# Side-chain swaps in a minibinder against a bacterial Clp protease subunit

The target was a bacterial ATP-dependent Clp protease proteolytic subunit.

Target sequence: MPFSTRTGADRTRMGAAMGMEETALLEHRILFLAGEVNAQSANRIISQLLLLDAQDPTTPIDLYINSSGGSVGDGLAIIDTMMCIRAPVSTLCIGQAMSMGARILAAGARGKRFATPNAEIMLHLMQVGLQGDSVDIQINAQRIARQQARMIDMLAQWTGQTPERIREDIDRDFFMTAEEAKAYGLIDEVLEAYDK

Starting minibinder sequence: SRAEFFEALFSAAEEFDSIVAELDADGSGKISESDFYDLFMEKLREYYGEEISDEEIAMAAFLSRLLWLKALRLLLIAQRQ

Co-folded model of the target and the binder:
Amino acid sequence: MPFSTRTGADRTRMGAAMGMEETALLEHRILFLAGEVNAQSANRIISQLLLLDAQDPTTPIDLYINSSGGSVGDGLAIIDTMMCIRAPVSTLCIGQAMSMGARILAAGARGKRFATPNAEIMLHLMQVGLQGDSVDIQINAQRIARQQARMIDMLAQWTGQTPERIREDIDRDFFMTAEEAKAYGLIDEVLEAYDK
Amino acid sequence: SRAEFFEALFSAAEEFDSIVAELDADGSGKISESDFYDLFMEKLREYYGEEISDEEIAMAAFLSRLLWLKALRLLLIAQRQ
């Protein structure tokens, strides 16, 4: 497709179907995960990742994150998509990246994971409630334990920390500044802030 | 009109590389948010005109900030090479 043939009418129709700012961000391959990670936000990010990858499978996609986390399953769906597409995904924490938000941040392409200087980053163990008779609870507890072990292994891979160190650290809420997150291996660089 | 504003905003955003090149002419990789915003708005006014509503300014400022953060990231990556 000729990249130079897109008309003003096409941009206007795209803007009317999507928010104006979101359309302009997509033109620059910027996605913004703001707020709770849930089915709606995850499916929107996934669709945008797939669209941008289909348009250009080599130029990095920029995923900006300001999120306290949310659904583990929906967060993992975002992460799996980031790892399955051909285009590398650079991540940037603006404000906060907590729980699943922090995992999405850390899942960014090696060397392309960033945070702004005042970002707050936090990890903790997956929190779940279980219901049912004793057999149902045992079945689901085993399933959840396996999922948590896999998530700890992924964090170990992304940070270079041992799984044992990660398990100890995130047993309770593990808050980090941007520089602490860099030292821990969750991000690669802290962006330098300049005065207005 | 709203359609005219969107077209101008997209046109200003397409000047991203030019804006970064002008503001980082010394190669330091240091671009302030305010300098980026001022030049971005200058481009927007060239495409749209001088009368921009408060709502339109808020949209442009939001986009400018996110593009500025992209510029900072790109310049930092270039320095490490």
């Amino acid at each position: 497709m000729p990249f130079s043939t897109r008309t003003g009418a096409d941009r206007t129709r795209m803007g009317a179907a999507m928010g104006m700012e979101e359309t302009a961000l997509l033109e620059h391959r910027i996605l913004f995960l703001a707020g709770e990670v849930n089915a709606q936000s995850a499916n929107r990010i996934i669709s945008q990742l797939l669209l941008l990858d289909a348009q250009d499978p080599t130029t990095p996609i920029d995923l900006y994150i300001n999120s306290s986390g949310g659904s583990v399953g929906d967060g993992l769906a975002i992460i799996d998509t980031m790892m399955c597409i051909r285009a590398p995904v650079s991540t940037l924490c603006i404000g906060q990246a907590m729980s699943m938000g922090a995992r999405i941040l850390a899942a960014g392409a090696r060397g392309k994971r960033f945070a702004t200087p005042n970002a707050e980053i936090m990890l903790h163990l997956m929190q779940v409630g279980l219901q049912g008779d004793s057999v149902d609870i045992q079945i689901n507890a085993q399933r959840i334990a396996r999922q948590q072990a896999r998530m700890i292994d992924m964090l170990a891979q992304w940070t270079g920390q041992t799984p044992e160190r990660i398990r100890e650290d995130i047993d309770r809420d593990f808050f980090m500044t941007a520089e602490e997150a860099k030292a821990y291996g969750l991000i690669d660089e802290v962006l330098e802030a300049y005065d207005k | 009109s709203r359609a005219e504003f969107f077209e101008a905003l997209f046109s200003a955003a397409e000047e991203f590389d030019s804006i970064v090149a002008e503001l980082d002419a010394d190669g330091s990789g240091k671009i302030s948010e305010s300098d980026f915003y001022d030049l971005f708005m200058e481009k927007l006014r060239e495409y749209y005109g001088e009368e921009i509503s408060d709502e339109e300014i808020a949209m442009a400022a939001f986009l400018s900030r996110l593009l500025w953060l992209k510029a900072l990231r790109l310049l930092l990556i270039a320095q490490r090479q």

Every structure and effect reported here came from a model's predictions, not from measurement.

1. The first design made the swap Ser34Gln in helix 2 of the starting binder, which served as the initial reference. Ser34 had rested against the target's last residue, Lys196. The predicted verdict was neutral for binding, and the swap was not kept. Gln34 lay against the same lysine, so a longer polar side chain apparently found nothing more to grip at this end of the target.

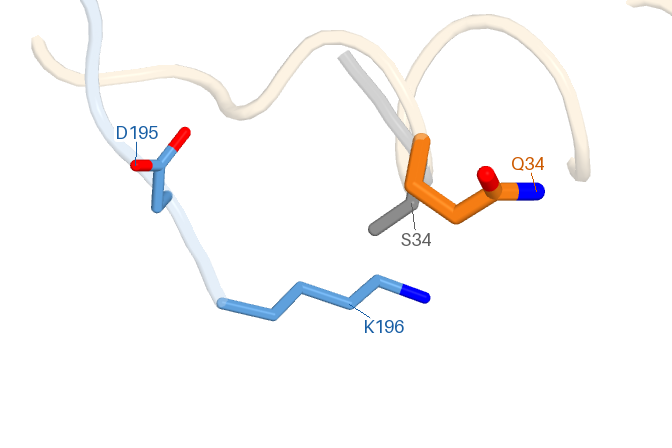
Ser34Gln is shown with target Asp195 and Lys196, with the old side chain in gray, the new one in orange and the target's residues in blue. Only one of the repeated predictions is pictured each time, with dashes for its possible hydrogen bonds; only those that persist from model to model count as bonds in the text.

2. Phe62Val changed a residue in the binder's helix 3 whose ring had lain against target Glu21 and Phe32. Predicted binding after the swap was about the same, and the reference kept Phe62. The smaller valine only grazed Glu21 and no longer reached Phe32. The ring's contacts therefore seemed to contribute little, a reminder that a residue can sit in an interface without being essential to it.

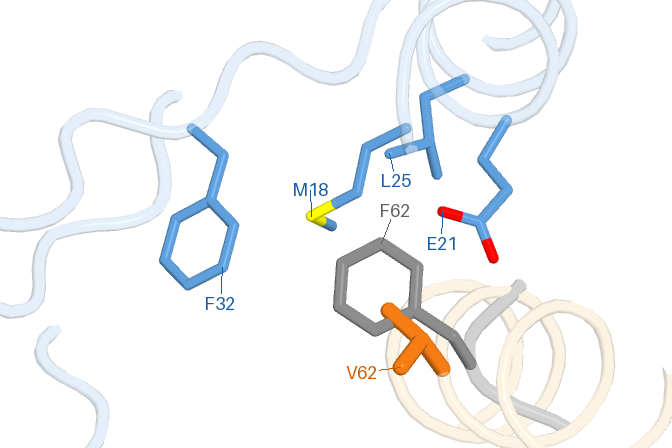
Phe62Val is shown with target Met18, Glu21, Leu25 and Phe32.

3. Glu14Ser + Leu63Val altered two binder helices at once. Glu14, in helix 1, had formed a salt bridge with target Arg11, while Leu63, in helix 3, had touched target Ala24 and Leu25. By the model's reckoning, this design was a stronger binder than the reference, and it took over that role. Ser14 gave up the salt bridge and only brushed target His28, Val63 settled against target Glu21, and binder Ser34 lost contact with target Lys196. Smaller side chains may have let the binder sit more comfortably against the target's helical surface, but neither swap was tested alone, so neither could be given the credit.

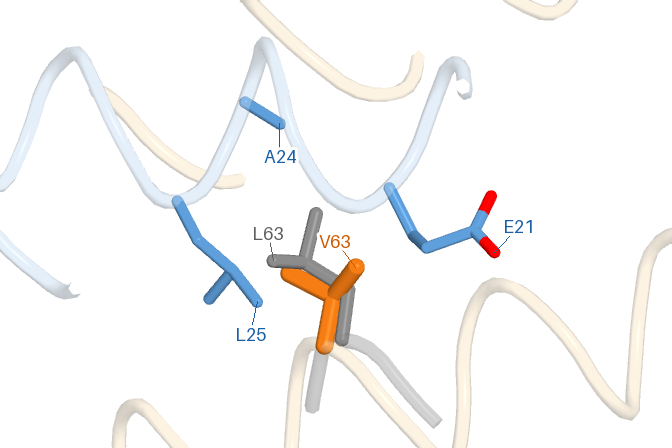
Leu63Val is shown with target Glu21, Ala24 and Leu25.

4. Ala3Thr fell near the start of the binder's helix 1, where the alanine had made only glancing contact with target Thr12. The swap was computed to be neutral for binding and was set aside. Thr3 had no consistent partner on the target, which suggested that the position lay too far toward the edge for an added hydroxyl and methyl group to matter.

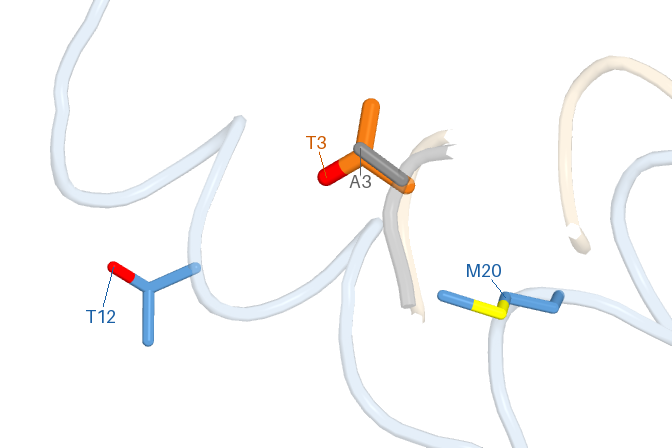
Ala3Thr is shown with target Thr12 and Met20.

5. Lys30Ile replaced a binder loop lysine that had leaned on target Tyr194. Binding after the swap was predicted to be essentially unchanged, and the reference stood. Ile30 leaned on the same tyrosine, while binder Ser32 lost its contact with target Asp195. Both the hydrocarbon stem of lysine and the branched chain of isoleucine can cover an aromatic ring, which may be why the charge seemed dispensable.

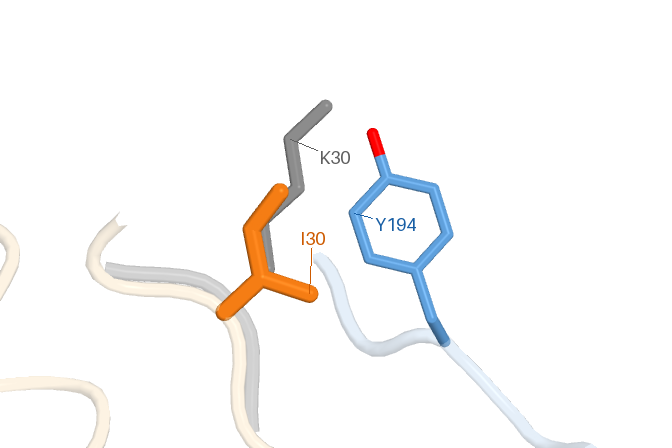
Lys30Ile is shown with target Tyr194.

6. Ile31Pro changed the next residue in that binder loop, one that had just skimmed target Tyr194. The model rated this design a weaker binder than the reference, and it was dropped. Pro31 itself pressed against Tyr194, but binder Lys30 came away from that tyrosine, and binder Trp68 and Leu76 lost target Ala193 and Phe114, respectively. Proline restricts the backbone and lacks an amide hydrogen, so it probably reshaped the loop and disturbed packing well beyond its own position.

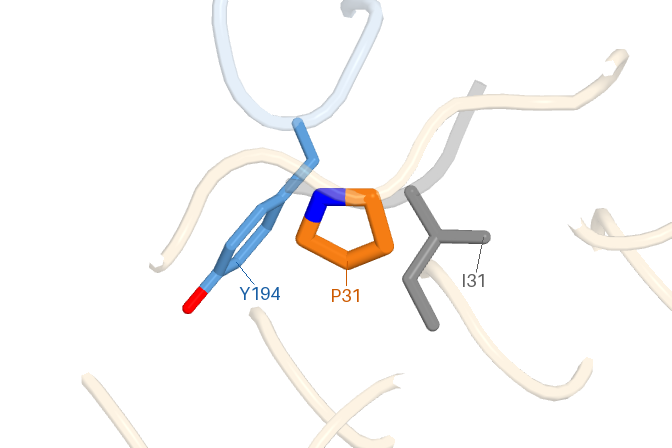
Ile31Pro is shown with target Tyr194.

7. Phe6Asp + Ala13Ser put two polar residues into the binder's helix 1. Phe6 had touched target Thr12 and Met20, and Ala13 had made a backbone hydrogen bond to target His28. The predicted verdict on the pair was neutral for binding, and neither swap was carried forward. Asp6 still touched Met20, though not Thr12, and Ser13 preserved the hydrogen bond. Keeping those contacts may have been enough, although opposing effects of the two swaps could not be excluded.

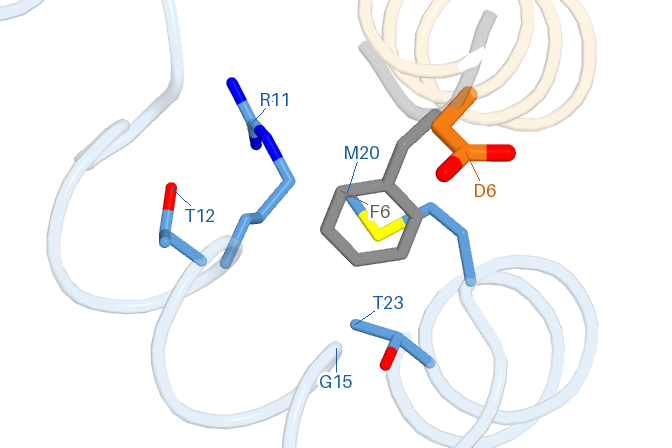
Phe6Asp is shown with target Arg11, Thr12, Gly15, Met20 and Thr23.

8. Phe16Gln exchanged a ring in the binder's helix 1, which had rested on target His28, for an amide. Predicted binding after the swap was weaker, so Phe16 stayed. Gln16 remained against His28 and even formed a hydrogen bond to it. A polar group must shed water to make such a bond, and the net gain was probably worth less than the broad aromatic surface it replaced.

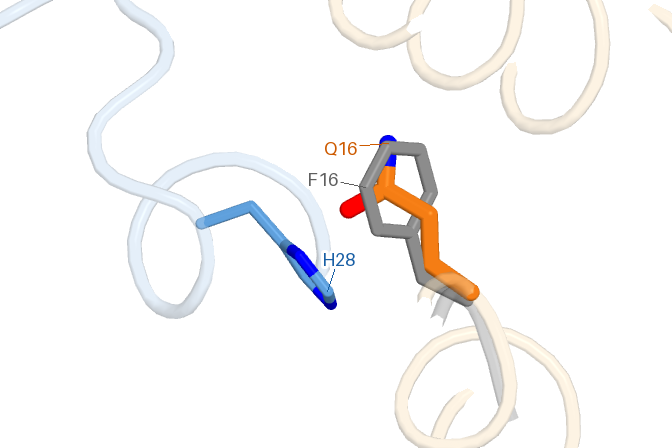
Phe16Gln is shown with target His28.

9. Ala13His returned to the binder alanine whose backbone had hydrogen-bonded to target His28. By the model's reckoning, the design bound more weakly than the reference, and it was not kept. The model could not place it on the target with confidence, so no new contacts could be read. One plausible explanation was that an imidazole ring needed more room than was available where the binder's backbone ran so close to the target.

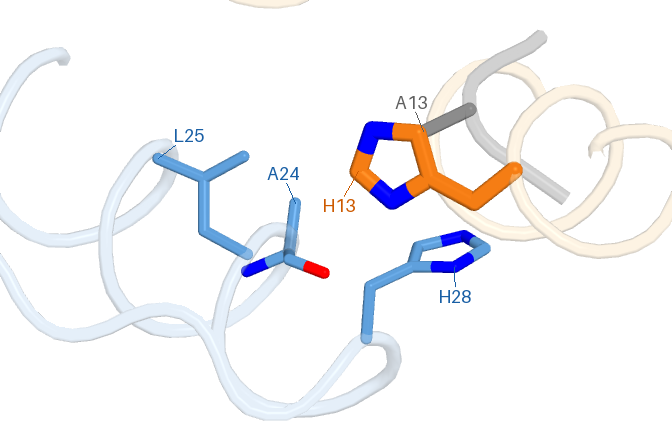
Ala13His is shown with target Ala24, Leu25 and His28.

10. Leu67Val shortened a side chain in the binder's helix 3 that had nestled against target Leu25 and His28. The swap was predicted to be strongly destabilizing for binding, and the reference retained Leu67. No reliable bound arrangement emerged, leaving the cause open to inference. Valine has less reach than leucine and is less favorable in a helix, so it may have left a gap at a central part of the interface despite being similarly nonpolar.

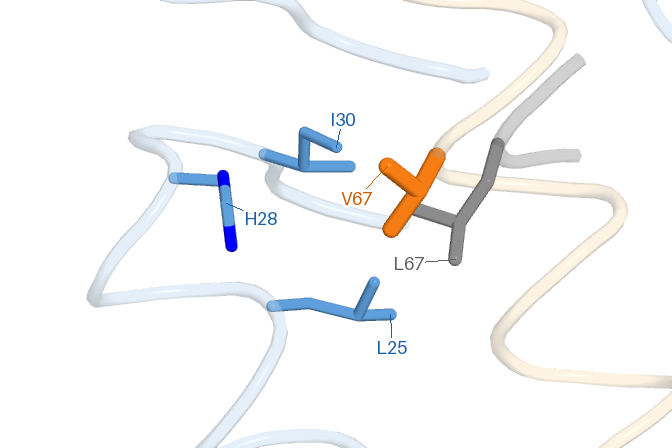
Leu67Val is shown with target Leu25, His28 and Ile30.

11. Ala13Val placed a branched nonpolar residue at the binder position that made the backbone hydrogen bond to target His28. Modelled binding after the swap was about the same, and alanine remained. Val13 kept the bond and also packed against His28, with no evident benefit. Taken with the serine and histidine designs, this suggested that position 13 accepted small or modest side chains but not a bulky ring.

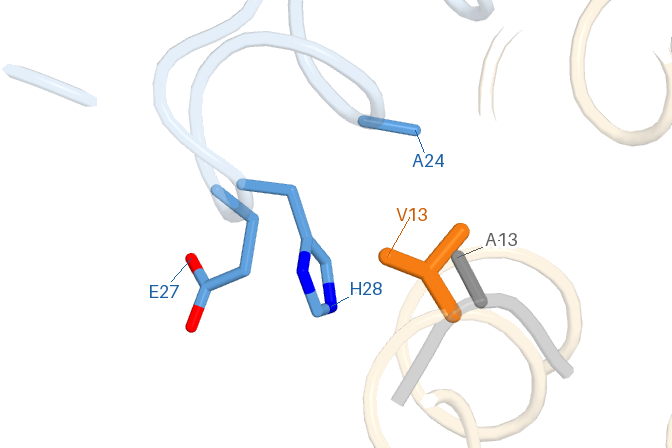
Ala13Val is shown with target Ala24, Glu27 and His28.

12. Met59Ser changed a methionine in the binder's helix 3 that had lain against target Glu21. The model judged this design a stronger binder, and it became the reference. Ser59 stayed in contact with Glu21 and added a hydrogen bond to it. Elsewhere, binder Arg2 picked up target Ala17, while binder Ser32 and Trp68 let go of target Asp195 and Ala193, respectively. A small hydroxyl group was likely a better neighbor for a carboxylate than a long nonpolar chain had been.

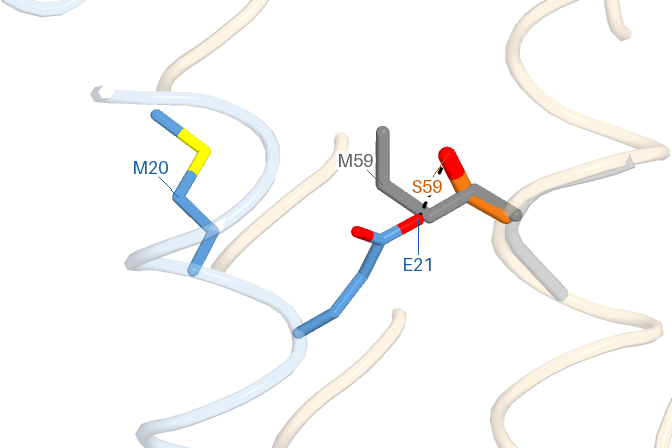
Met59Ser is shown with target Met20 and Glu21.

13. Arg73Phe put an aromatic ring into the binder's helix 3. Arg73 had stretched across target Asp62, Tyr64, Leu92, Phe114 and Leu191, forming a salt bridge with Asp62 and a hydrogen bond to target Ser90. The computed verdict was strongly destabilizing for binding, and the swap was discarded. The model gave no trustworthy placement from which to read contacts. A wide, rigid ring may have been unable to follow the path that the flexible arginine took over the target's strands.

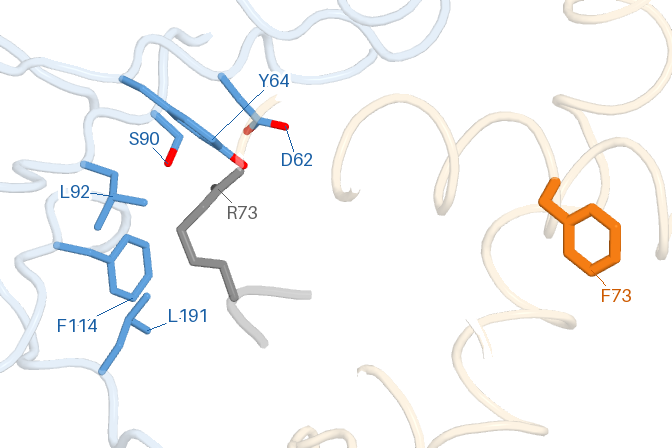
Arg73Phe is shown with the variant laid onto the earlier design's pose, alongside target Asp62, Tyr64, Ser90, Leu92, Phe114 and Leu191.

14. Phe10Leu altered a residue in the binder's helix 1 that, in the reference, had touched target Ala24 and Glu27. Binding after the swap was predicted to be stronger, and Leu10 was carried forward. The leucine sat against target Thr23 and Ala24, and binder Phe5 and Leu9 both gained contact with target Met20. Binder Arg2 left target Ala17, and binder Ser32 traded target Tyr194 for Asp195. The smaller nonpolar side chain probably let helix 1 settle so that its other residues could reach the target.

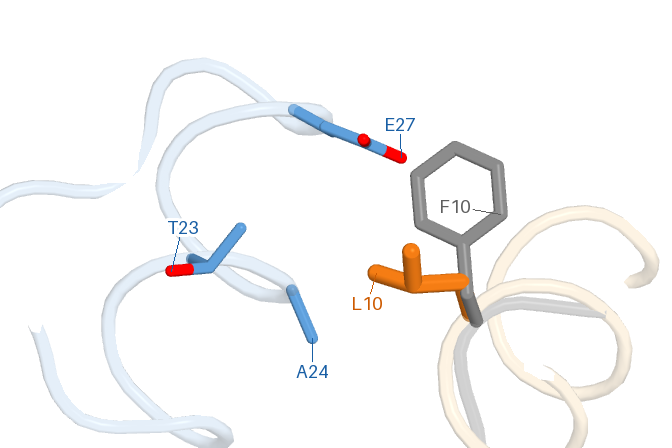
Phe10Leu is shown with target Thr23, Ala24 and Glu27.

15. Leu66Met changed a residue in the binder's helix 3 that had contacted target Leu25 and Tyr64, with a backbone hydrogen bond to the tyrosine. By the model's reckoning, this design bound more strongly than the reference and so replaced it. Met66 preserved those interactions and extended to target Phe32 and Ile94. Binder Leu69 gave up its own contact with Ile94, and binder Ser32 regained target Tyr194. The longer, unbranched methionine appeared to fit this hydrophobic patch more fully than leucine had.

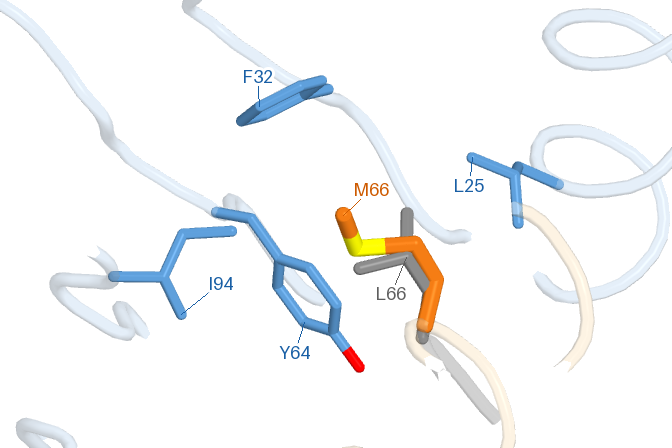
Leu66Met is shown with target Leu25, Phe32, Tyr64 and Ile94.

16. Leu10Phe + Ser59Met restored two of the binder's starting residues, now alongside Met66. Leu10 had touched target Arg11, Thr23 and Ala24, and Ser59 had hydrogen-bonded to target Glu21. The pair was predicted to be destabilizing for binding, and the reference was unchanged. Phe10 lay against target Thr23, Ala24 and Glu27, while Met59 touched Glu21 without the hydrogen bond. Binder Phe5, Val63 and Arg73 lost target Met20, Ala24 and Leu92, respectively. The result agreed with the earlier single swaps at these positions, though it could not show how the loss was divided between them.

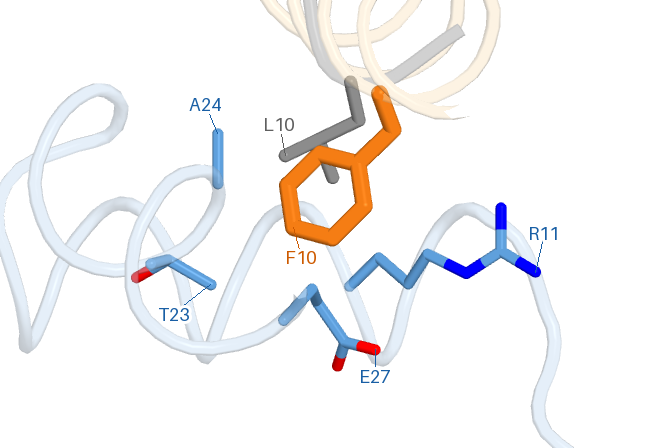
Leu10Phe is shown with target Arg11, Thr23, Ala24 and Glu27.

17. Arg73Met placed an uncharged chain in the binder's helix 3. In the reference, Arg73 had lain against target Asp62, Leu92, Phe114 and Leu191, with its salt bridge to Asp62 and its hydrogen bond to target Ser90. Predicted binding after the swap was stronger, and the design became the reference. Met73 lost both polar interactions but kept the packing and also touched target Tyr64, while binder Ile77 gained target Lys112. Read beside the phenylalanine design, this suggested that the largely hydrophobic site called for a slender, flexible chain and did not need a charge.

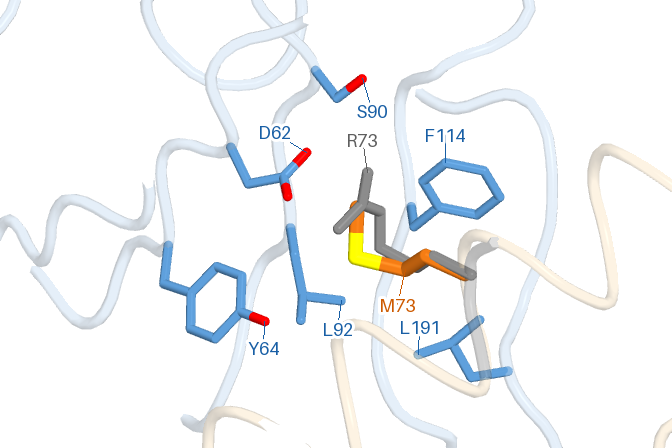
Arg73Met is shown with target Asp62, Tyr64, Ser90, Leu92, Phe114 and Leu191.

The best design overall was this last one, carrying Phe10Leu + Glu14Ser + Met59Ser + Leu63Val + Leu66Met + Arg73Met. It was predicted to bind far better than the starting minibinder, and its interface was modelled with confidence.

Final minibinder sequence: SRAEFFEALLSAASEFDSIVAELDADGSGKISESDFYDLFMEKLREYYGEEISDEEIASAAFVSRMLWLKALMLLLIAQRQ

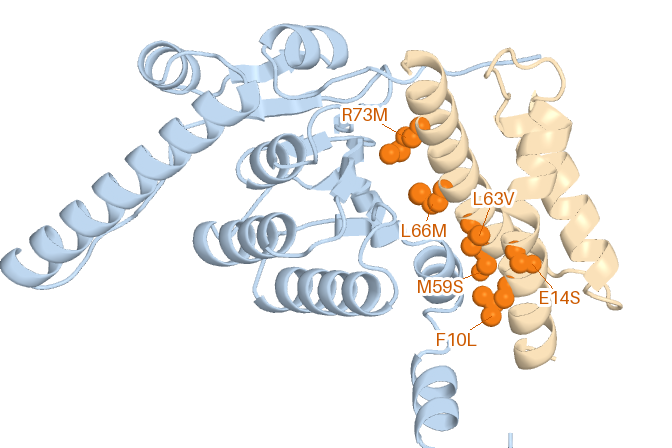
The whole final complex is shown with the target in pale blue, the binder in pale orange and the side chains that differ from the start as orange spheres.

Overall, the predictions favored a binder whose helix 3 laid flexible nonpolar side chains across target Leu25, Tyr64, Leu92, Ile94, Phe114 and Leu191. Methionine was preferred at binder positions 66 and 73, and leucine over valine at position 67, beside target His28. A small hydrogen-bonding serine suited binder position 59, facing target Glu21. Binder Lys70 and Arg80 formed salt bridges with target Asp62 and Glu189 in both the starting and final models, but their importance was never tested.

Along the binder's helix 1, the predictions favored leucine at position 10 against target Thr23 and Ala24, with a compact residue at 13 and phenylalanine at 16 next to target His28. Binder Ser14 and Val63 were supported only as a pair, and the swaps tried at positions 3, 30, 34 and 62 made little difference. The changes to avoid in the binder, as far as the model could tell, were a bulky ring at 13 or 73, a shorter branched chain at 67, an amide in place of the ring at 16, and proline in the loop at 31.